# Side-chain changes in a minibinder against a Bacillus transglutaminase

This site on the protein-glutamine gamma-glutamyltransferase of Bacillus thuringiensis subsp. konkukian mixes exposed aromatic and aliphatic side chains with glutamates. A binder has to cover the greasy surface while leaving the carboxylates access to water or a polar partner.

Target sequence: MIVIGRSIVHPYITNEYEPFAAEKQQILSIMAGNQEIYSFRTSDELSFDLNLRVNIITSALELFQSGFQFRTFQQSFCNPQYWKRTSLGGFELLPNIPPSIAIQDIFKNGKLYGTECATAMIIIFYKALLSLYEKETFNRLFANLLLYTWDYDQDLKLITKTGGDLVPGDLVYFKNPQVNPATIEWQGENTIYLGNFFFYGHGVGVKTKEEIIYALNERRVPYAFISAFLTDTITRIDSRLMSYHASPSTPQTSIGFIPIRDDAIVATVGNTTTVY

Starting binder, 93 residues: MIEEKIYYLLESKNRIYYLIVRRYGKYYSYRLRIYDKKKKKYSYIYLFPWFFDPKLVVKMFLPAVKAENAEEYIELAKALAEKVKEVFKELKK

In silico complex, binder last:
Amino acid sequence: MIVIGRSIVHPYITNEYEPFAAEKQQILSIMAGNQEIYSFRTSDELSFDLNLRVNIITSALELFQSGFQFRTFQQSFCNPQYWKRTSLGGFELLPNIPPSIAIQDIFKNGKLYGTECATAMIIIFYKALLSLYEKETFNRLFANLLLYTWDYDQDLKLITKTGGDLVPGDLVYFKNPQVNPATIEWQGENTIYLGNFFFYGHGVGVKTKEEIIYALNERRVPYAFISAFLTDTITRIDSRLMSYHASPSTPQTSIGFIPIRDDAIVATVGNTTTVY
Amino acid sequence: MIEEKIYYLLESKNRIYYLIVRRYGKYYSYRLRIYDKKKKKYSYIYLFPWFFDPKLVVKMFLPAVKAENAEEYIELAKALAEKVKEVFKELKK
């Protein structure tokens, strides 16, 4: 269900010739058909979310094709022209290097980088935002970057929830409860949902839900009896907060609306939204 | 600028299958278009934004195809794999 301000609406893409119009229409159709309530203050906020989700997906696919390597933190490596590898295996931005250039280098020269799946998801989120913001805005927001698991910049606003409905561009987690300790890196997989039942995970590549579960299940202890599974945990960039940094140069999507109801009461408590 | 090309893939008893390729600069969008001869209606299977990896295009279409029988599925998979390779070579020039 999609809500704009106090109105329950059926939104649609009006310009079929805009980049990714059909893909954005599919995202709108999924959100409208889902039981979860997706609330936006304005049409511009929804436009930002659609372009953000498309850029998350394109950034995931660019990372997949960049030659970016999977490594544990103990074996991580980075391009020393832009990053310093920390003692814990993170990548710390060098002084006087714009974060925009340093993030772009990961996608241009992926073979010079290797890290684990959580850090890869955060790199995708930075790249998606870099595609939406002016470079000066991105560089101001994300000065002094550290790329190390979930230790992301405070200005990257993420929302994590359980029991939400899946939308393309969502970050989701597969869990492997009986992973073999000898291959502990297979305890789970952070993935971007690409749509059409496909997921991108760093290390596993582009796979179906069943293929990821199968790959994780091959890394269980002998005589395991609990299958790996897709959790109900979803992580998203907070489009409401992150849209405040948009400019006139930020990609805009032309959205029409068919109003259903205009007197809705929208309440959000923690990460749960309800409509009355 | 957006460029779009439509390619014939296969005609079965009840359906005609087409591949639609649309270019957005360095990205490509691939769609399967299905014409239902009985209902006289089009339907579409969308792939989210791509760059030029033909193996991914084929892989993502195969699970989403709901062919009417196994023989149609096999022939469609062959036609799609062949056409995607041709299109990818043309786009790489």
């Amino acid at each position: 269900m999609i809500v704009i301000g106090r109105s329950i609406v059926h939104p649609y893409i009006t310009n079929e010739y805009e980049p990714f119009a059909a893909e954005k229409q599919q995202i709108l159709s999924i959100m409208a058909g889902n039981q979860e309530i997706y609330s936006f203050r304005t049409s511009d906020e929804l436009s930002f979310d659609l372009n953000l989700r498309v850029n998350i997906i394109t950034s995931a696919l660019e990372l997949f094709q960049s030659g970016f390597q999977f490594r544990t933190f103990q074996q991580s490596f980075c391009n020393p022209q832009y990053w310093k590898r920390t003692s814990l295996g993170g990548f710390e931005l060098l002084p006087n290097i714009p974060p925009s250039i340093a993030i772009q280098d990961i996608f241009k020269n992926g073979k010079l980088y290797g890290t684990e799946c959580a850090t890869a998801m955060i790199i995708i989120f930075y790249k998606a935002l870099l595609s939406l913001y002016e470079k000066e805005t991105f560089n101001r927001l994300f000065a002094n970057l550290l790329l190390y698991t979930w230790d992301y910049d405070q200005d990257l606003k993420l929302i994590t929830k359980t029991g939400g409905d899946l939308v393309p561009g969502d970050l989701v987690y597969f869990k492997n409860p009986q992973v073999n300790p000898a291959t502990i890196e297979w305890q789970g997989e952070n993935t971007i949902y690409l749509g059409n039942f496909f997921f991108y995970g760093h290390g596993v590549g582009v796979k179906t839900k069943e293929e990821i579960i199968y790959a994780l299940n091959e890394r269980r202890v002998p005589y395991a009896f609990i299958s790996a599974f897709l959790t109900d945990t979803i992580t998203r960039i907070d489009s409401r907060l992150m849209s405040y940094h948009a400019s006139p140069s930020t990609p805009q999507t032309s959205i029409g609306f068919i109003p259903i109801r205009d007197d809705a009461i929208v309440a959000t408590v923690g990460n749960t939204t309800t409509v009355y | 600028m957006i460029e779009e090309k439509i390619y014939y893939l296969l005609e079965s008893k009840n359906r005609i299958y087409y591949l639609i390729v649309r270019r957005y600069g360095k990205y490509y969008s691939y769609r399967l278009r299905i014409y239902d001869k009985k209902k006289k209606k089009y339907s579409y299977i969308y792939l989210f934004p791509w760059f030029f990896d033909p193996k991914l295009v084929v892989k993502m279409f195969l699970p989403a195809v709901k062919a009417e029988n196994a023989e149609e599925y096999i022939e469609l998979a062959k036609a799609l794999a062949e056409k995607v390779k041709e299109v990818f070579k043309e786009l790489k020039k």

At the start, the binder's strands lie against target Phe20, Ala22 and Glu23, a loop reaches target Ile57 and Leu61, and a helix crosses target Phe198. All structures and binding outcomes here come from computation, and none is measured. Each variant changes the template, meaning the best binder so far, and is compared with it.

1. The complex with the binder bearing F48L/P49V is predicted to be about as tight as with the template. In the binder's loop, Leu48 keeps the phenylalanine's contacts with target Glu23 and Ile57 but loses target Ile27 and Pro168. Pro49 rests on target Phe20 and Thr58, whereas Val49 only grazes target Leu61. The loop seems to tolerate these nonpolar replacements, but the template stays.

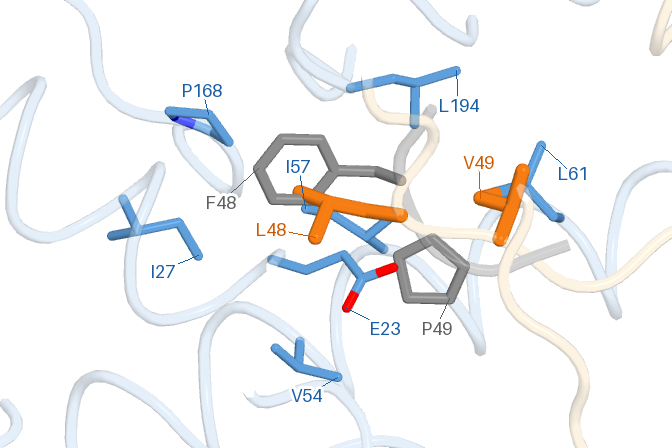
F48L/P49V near target Glu23, Ile57 and Leu61, with old side chains in gray, new ones in orange and target residues in blue. Throughout, dashed lines are the polar contacts of just the one model drawn; some don't hold up in repeat predictions, and the text doesn't count them.

2. Y24K/Y27S: a worse binder, by prediction. On the template's strands, Tyr24 covers target Pro19 and Phe20, while Tyr27 lies against target Phe20, Thr58 and Glu62 and hydrogen-bonds to that glutamate. The variant cannot be placed reliably, so its contacts are unknown. Losing aromatic cover over target Phe20 is a plausible cost.

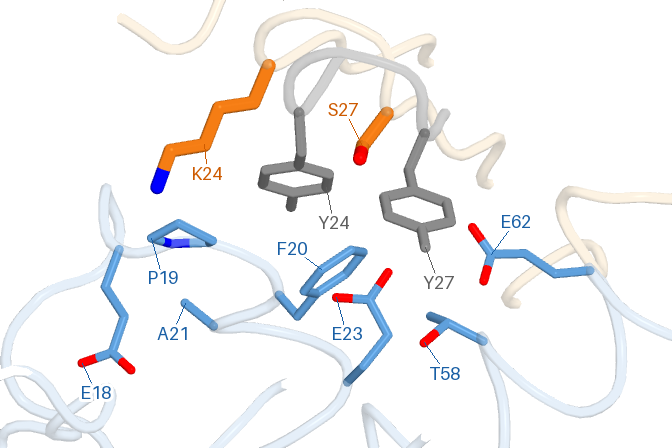
Y24K/Y27S laid onto the template's pose, near target Pro19, Phe20, Thr58 and Glu62.

3. Assessed by computation, the R15K/Y46M/P63Y binder outperforms the template. Strand position 15 has no lasting contact before or after. Met46, on another strand, keeps the tyrosine's packing against target Ala22 and Gln26 and its backbone hydrogen bond to target Asn196. In the helix, Pro63 meets only target Phe198, while Tyr63 adds target Phe197 and Thr208 and a hydrogen bond to target Glu210. That wider reach may contribute, though no change is tested alone. All three enter the template.

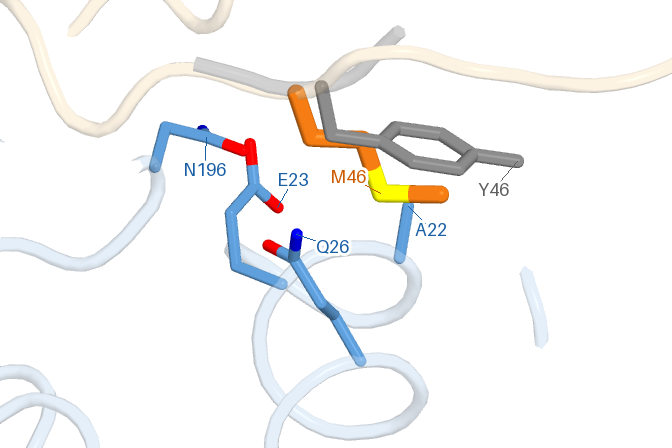
Y46M beside target Ala22, Glu23, Gln26 and Asn196.

4. Checked in silico, S29R/R31W/F48H looks like a major downgrade. The template's strand residues Ser29 and Arg31 respectively hydrogen-bond to target Glu23 and lean on target Ala22, and its Phe48 touches target Glu23, Ile27 and Ile57. No dependable arrangement emerges for the variant. Larger strand residues may crowd the target helix, and histidine may be too polar beside the isoleucines.

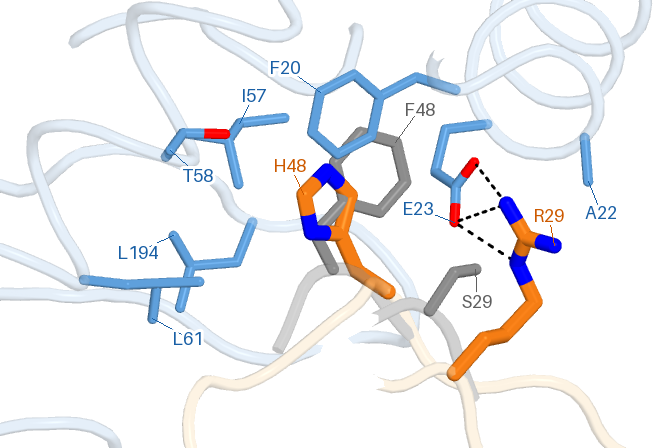
F48H and S29R with target Phe20, Glu23, Ile57 and Leu61.

5. If you make Y24K/W50K, predicted binding drops sharply. The binder gives up the Tyr24 ring on target Pro19 and Phe20, and the Trp50 loop ring on target Thr58 and Glu62. Where the lysines would sit is uncertain. Added positive charge apparently cannot make up for the lost flat packing surfaces, even near glutamates.

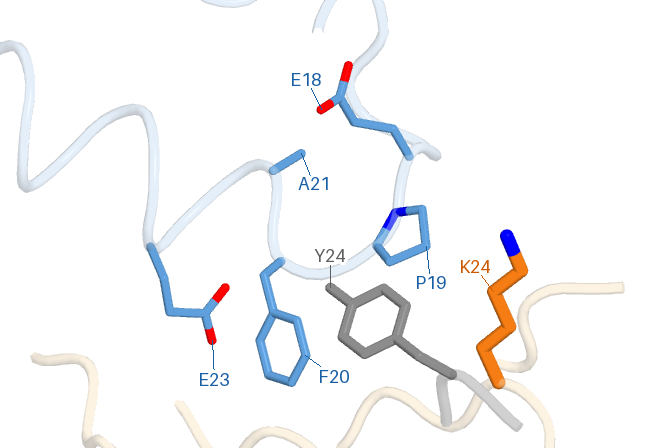
Y24K laid onto the template's pose, near target Glu18, Pro19 and Phe20.

6. Modelled consequence of R22H/F48K: greatly weakened binding. The template's strand residue Arg22 hydrogen-bonds to the backbone of target Glu16, and its Phe48 sits against target Glu23, Ile27 and Ile57. The variant has no trustworthy placement. Histidine may be too short for the hydrogen bond, and lysine would bring a charge into a partly nonpolar spot.

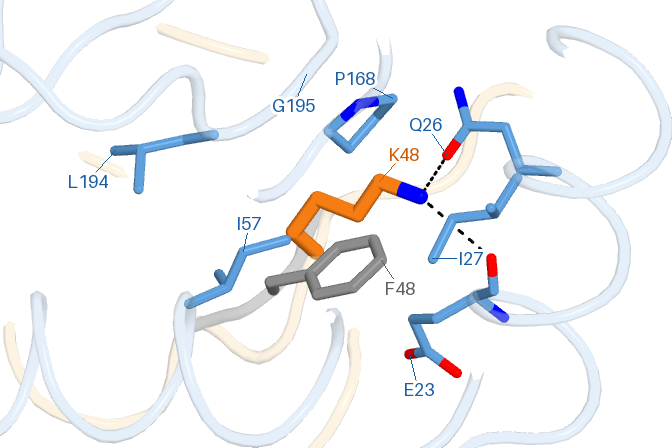
F48K among target Glu23, Ile27, Ile57 and Leu194.

7. The complex with the binder bearing Y27G/F48N/Y63L is expected to be far looser than with the template. Rings disappear across the binder: Tyr27 from target Phe20 and Thr58, Phe48 from the target isoleucines, and Tyr63 from target Phe197 and Phe198, along with its bond to target Glu210. The new contacts are unresolved, and the loss cannot be assigned to one change.

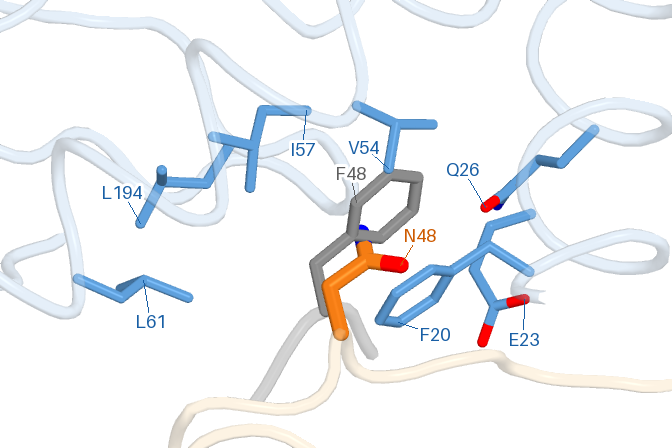
F48N laid onto the template's pose, near target Glu23, Ile57, Leu61 and Leu194.

8. Y24Q/L47R/Y63F: a much worse binder, as computed. Gln24 lacks the ring that covers target Pro19 and Phe20, and Phe63 lacks the hydroxyl for bonding to target Glu210. Arg47 adds charge to the binder's loop, where leucine only brushes target Glu23 and Asn196. Any of these could matter, since the variant's position on the target is unsettled.

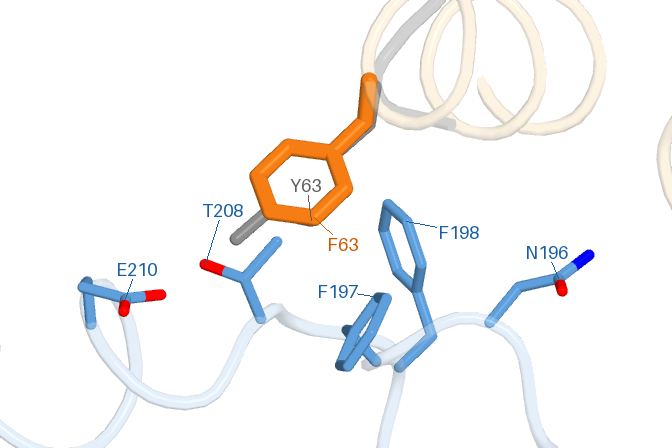
Y63F beside target Phe197, Phe198, Thr208 and Glu210.

9. On assessment, the S29M/M46H/M60F binder is predicted to fall far short of the template. Before the changes, binder Ser29 bonds to target Glu23, Met46 lies along target Ala22 and Gln26, and the helix's Met60 meets target Phe198. No reliable complex shows the new contacts. Losing the serine hydroxyl, or fitting rigid rings where flexible methionines sit, could be responsible.

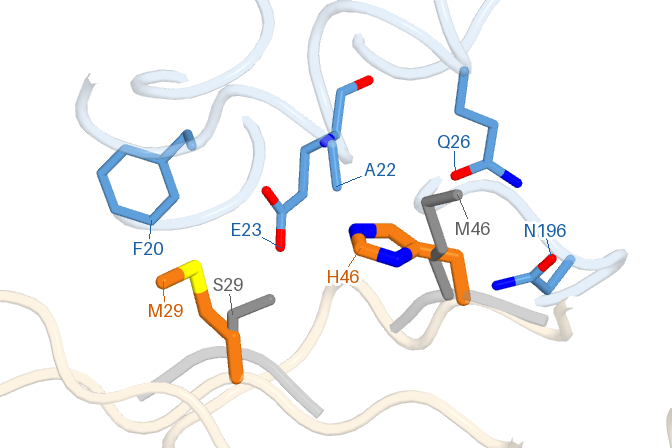
M46H and S29M near target Ala22, Glu23, Gln26 and Asn196.

10. Checked in silico, A64N looks like an upgrade. Ala64 in the binder's helix makes no persistent contact, whereas Asn64 rests against target Asn196 and hydrogen-bonds to its backbone. Binder Ile2 and Arg31 lose their packing against target Glu18 and Ala22, respectively. This change is isolated, and the likely benefit is an amide long enough to reach the target's main chain. Asn64 joins the template.

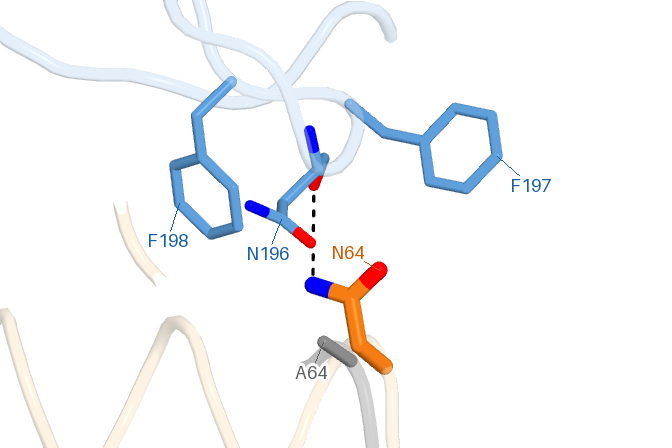
A64N beside target Asn196, Phe197 and Phe198.

11. If you make W50Y, predicted binding stays put. In the current template, Trp50 spreads over target Leu61, Glu62 and Gln65, while Tyr50 only skims target Leu61. The contacts do not explain why losing this packing costs so little. The template keeps tryptophan.

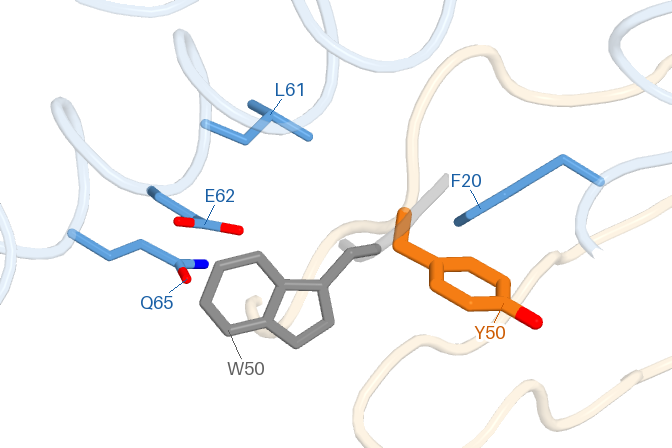
W50Y near target Leu61, Glu62 and Gln65.

12. Computed consequence of L56I/K59E/N64D: much weaker binding. Along the binder's helix, Ile56 keeps leucine's contact with target Val206 and adds target Phe64. Lys59, although near the like-charged target Lys207, lies on target Phe198 and forms a salt bridge with target Glu211; Glu59 loses both interactions and faces that carboxylate. Asp64 loses the bond to the backbone of target Asn196. Charge repulsion and lost polar pairing probably outweigh the added packing, which includes binder Ile2 on target Glu18 and Pro19.

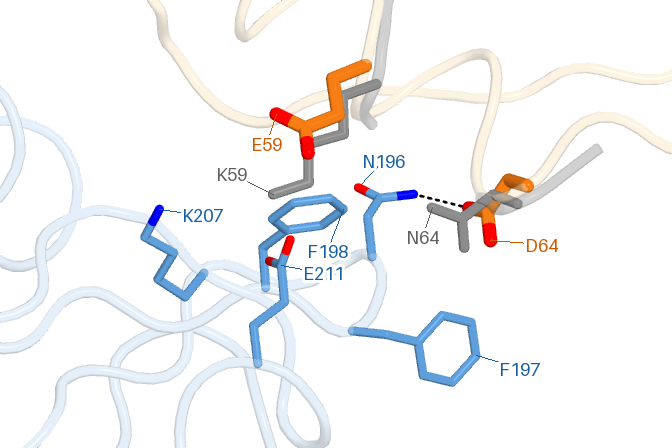
K59E and N64D with target Asn196, Phe198, Lys207 and Glu211.

13. The complex with the binder bearing L47G/F51L is predicted to be tighter than with the template. Locally, little differs: Gly47, like leucine, hardly meets the target, and Leu51 keeps phenylalanine's contact with target Leu61. Their loop neighbours shift, however. Binder Phe48 leaves target Glu23 and gains target Leu194 and Phe198, and Pro49 gains target Ile57. Binder Tyr24 and Tyr27 lose hydrogen bonds to target Glu23 and Glu62, respectively. A slimmer, more flexible loop may settle better onto the nonpolar surface. Both changes carry forward.

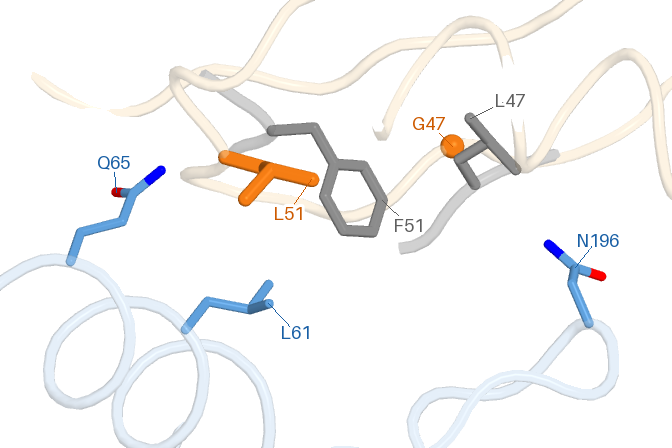
L47G/F51L near target Leu61, Gln65 and Asn196.

14. R22K/N64H: a worse binder in the model. Lys22 loses arginine's hydrogen bond to the backbone of target Glu16. His64 preserves the bond to target Asn196 and adds packing on target Phe197, but binder Met60 loses contact with target Asn196, and Tyr63 its bond to target Glu210. The shorter lysine, a helix nudged by the ring, or both may be the cause.

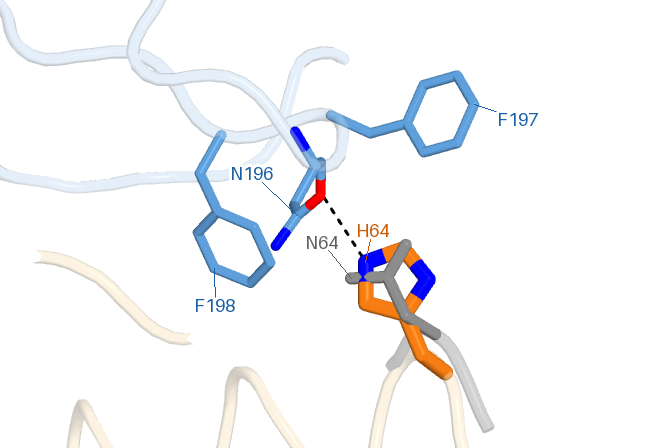
N64H beside target Asn196, Phe197 and Phe198.

15. Assessed by computation, the G47K/P49M binder underperforms the template. Lys47, like glycine, makes only glancing contact. Pro49 nestles among target Phe20, Glu23, Ile57 and Thr58, whereas Met49 meets just target Leu61. Binder Tyr27 regains its bond to target Glu62, but Phe48 comes off target Phe198 and Met60 off target Asn196. The pair may disturb the loop's close fit.

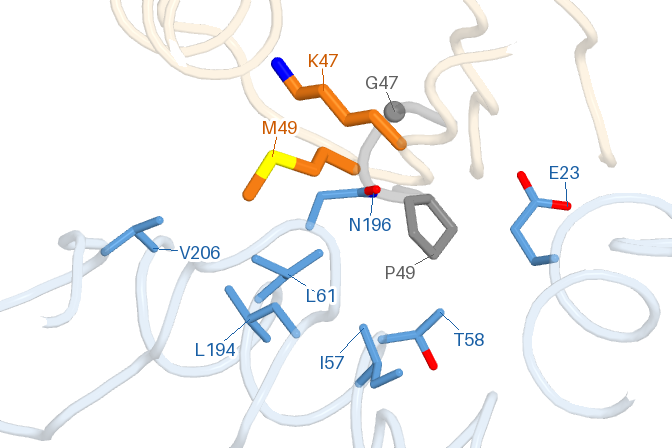
G47K/P49M near target Glu23, Ile57, Thr58, Leu61 and Asn196.

16. Checked in silico, M46Y/F48K looks like a downgrade. Tyr46 retains methionine's contacts except that with target Glu23. Phe48 lies on target Leu61, Leu194 and Phe198, while Lys48 lies along target Leu194 and Asn196 and hydrogen-bonds to the backbone of the former. That bond probably does not repay the lost packing, and the template stands.

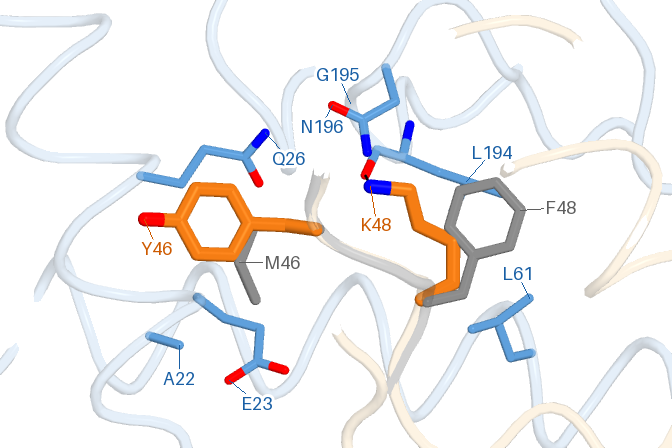
M46Y/F48K with target Ala22, Gln26, Leu61, Leu194 and Asn196.

The best design is variant 13, which carries R15K/Y46M/L47G/F51L/P63Y/A64N and is predicted to bind far better than the start, with a confidently modelled interface.

Final sequence: MIEEKIYYLLESKNKIYYLIVRRYGKYYSYRLRIYDKKKKKYSYIMGFPWLFDPKLVVKMFLYNVKAENAEEYIELAKALAEKVKEVFKELKK

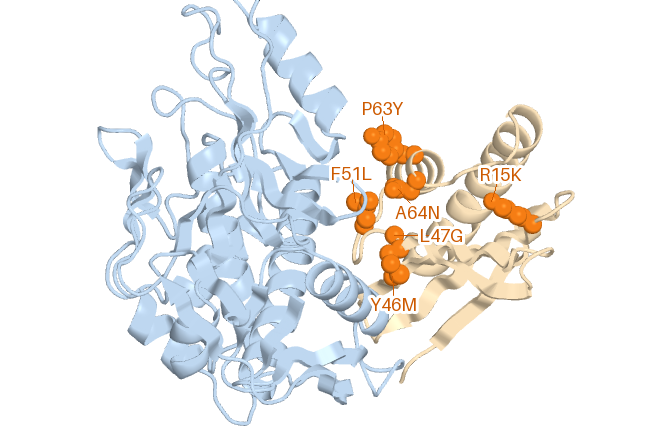
The whole final complex, with the target pale blue, the binder pale orange and side chains that differ from the start as orange spheres.

The predictions favor a nonpolar centre with well-placed polar groups around it. In the binder's loop, that means a hydrophobic residue at 48 facing target Leu61, Leu194 and Phe198, supported by Gly47, Pro49 and Leu51, with either tryptophan or tyrosine at 50. On the strands, they favor tyrosines at 24 and 27 over target Phe20, Arg22 reaching the backbone of target Glu16, a small hydroxyl at 29 for target Glu23, and Met46 along target Ala22 and Gln26. On the helix, they favor aliphatic residues at 56 and 60, Lys59 opposite target Glu211, Tyr63 against target Phe197, Phe198 and Glu210, and a neutral amide at 64 for the backbone of target Asn196.

Only the gain from Asn64 is isolated, so the other preferences rest mainly on contacts and grouped changes. With that caveat, the predictions argue against stripping rings from binder positions 24, 27 and 63, putting polar or charged residues at 48, enlarging 29, and placing acids at 59 and 64.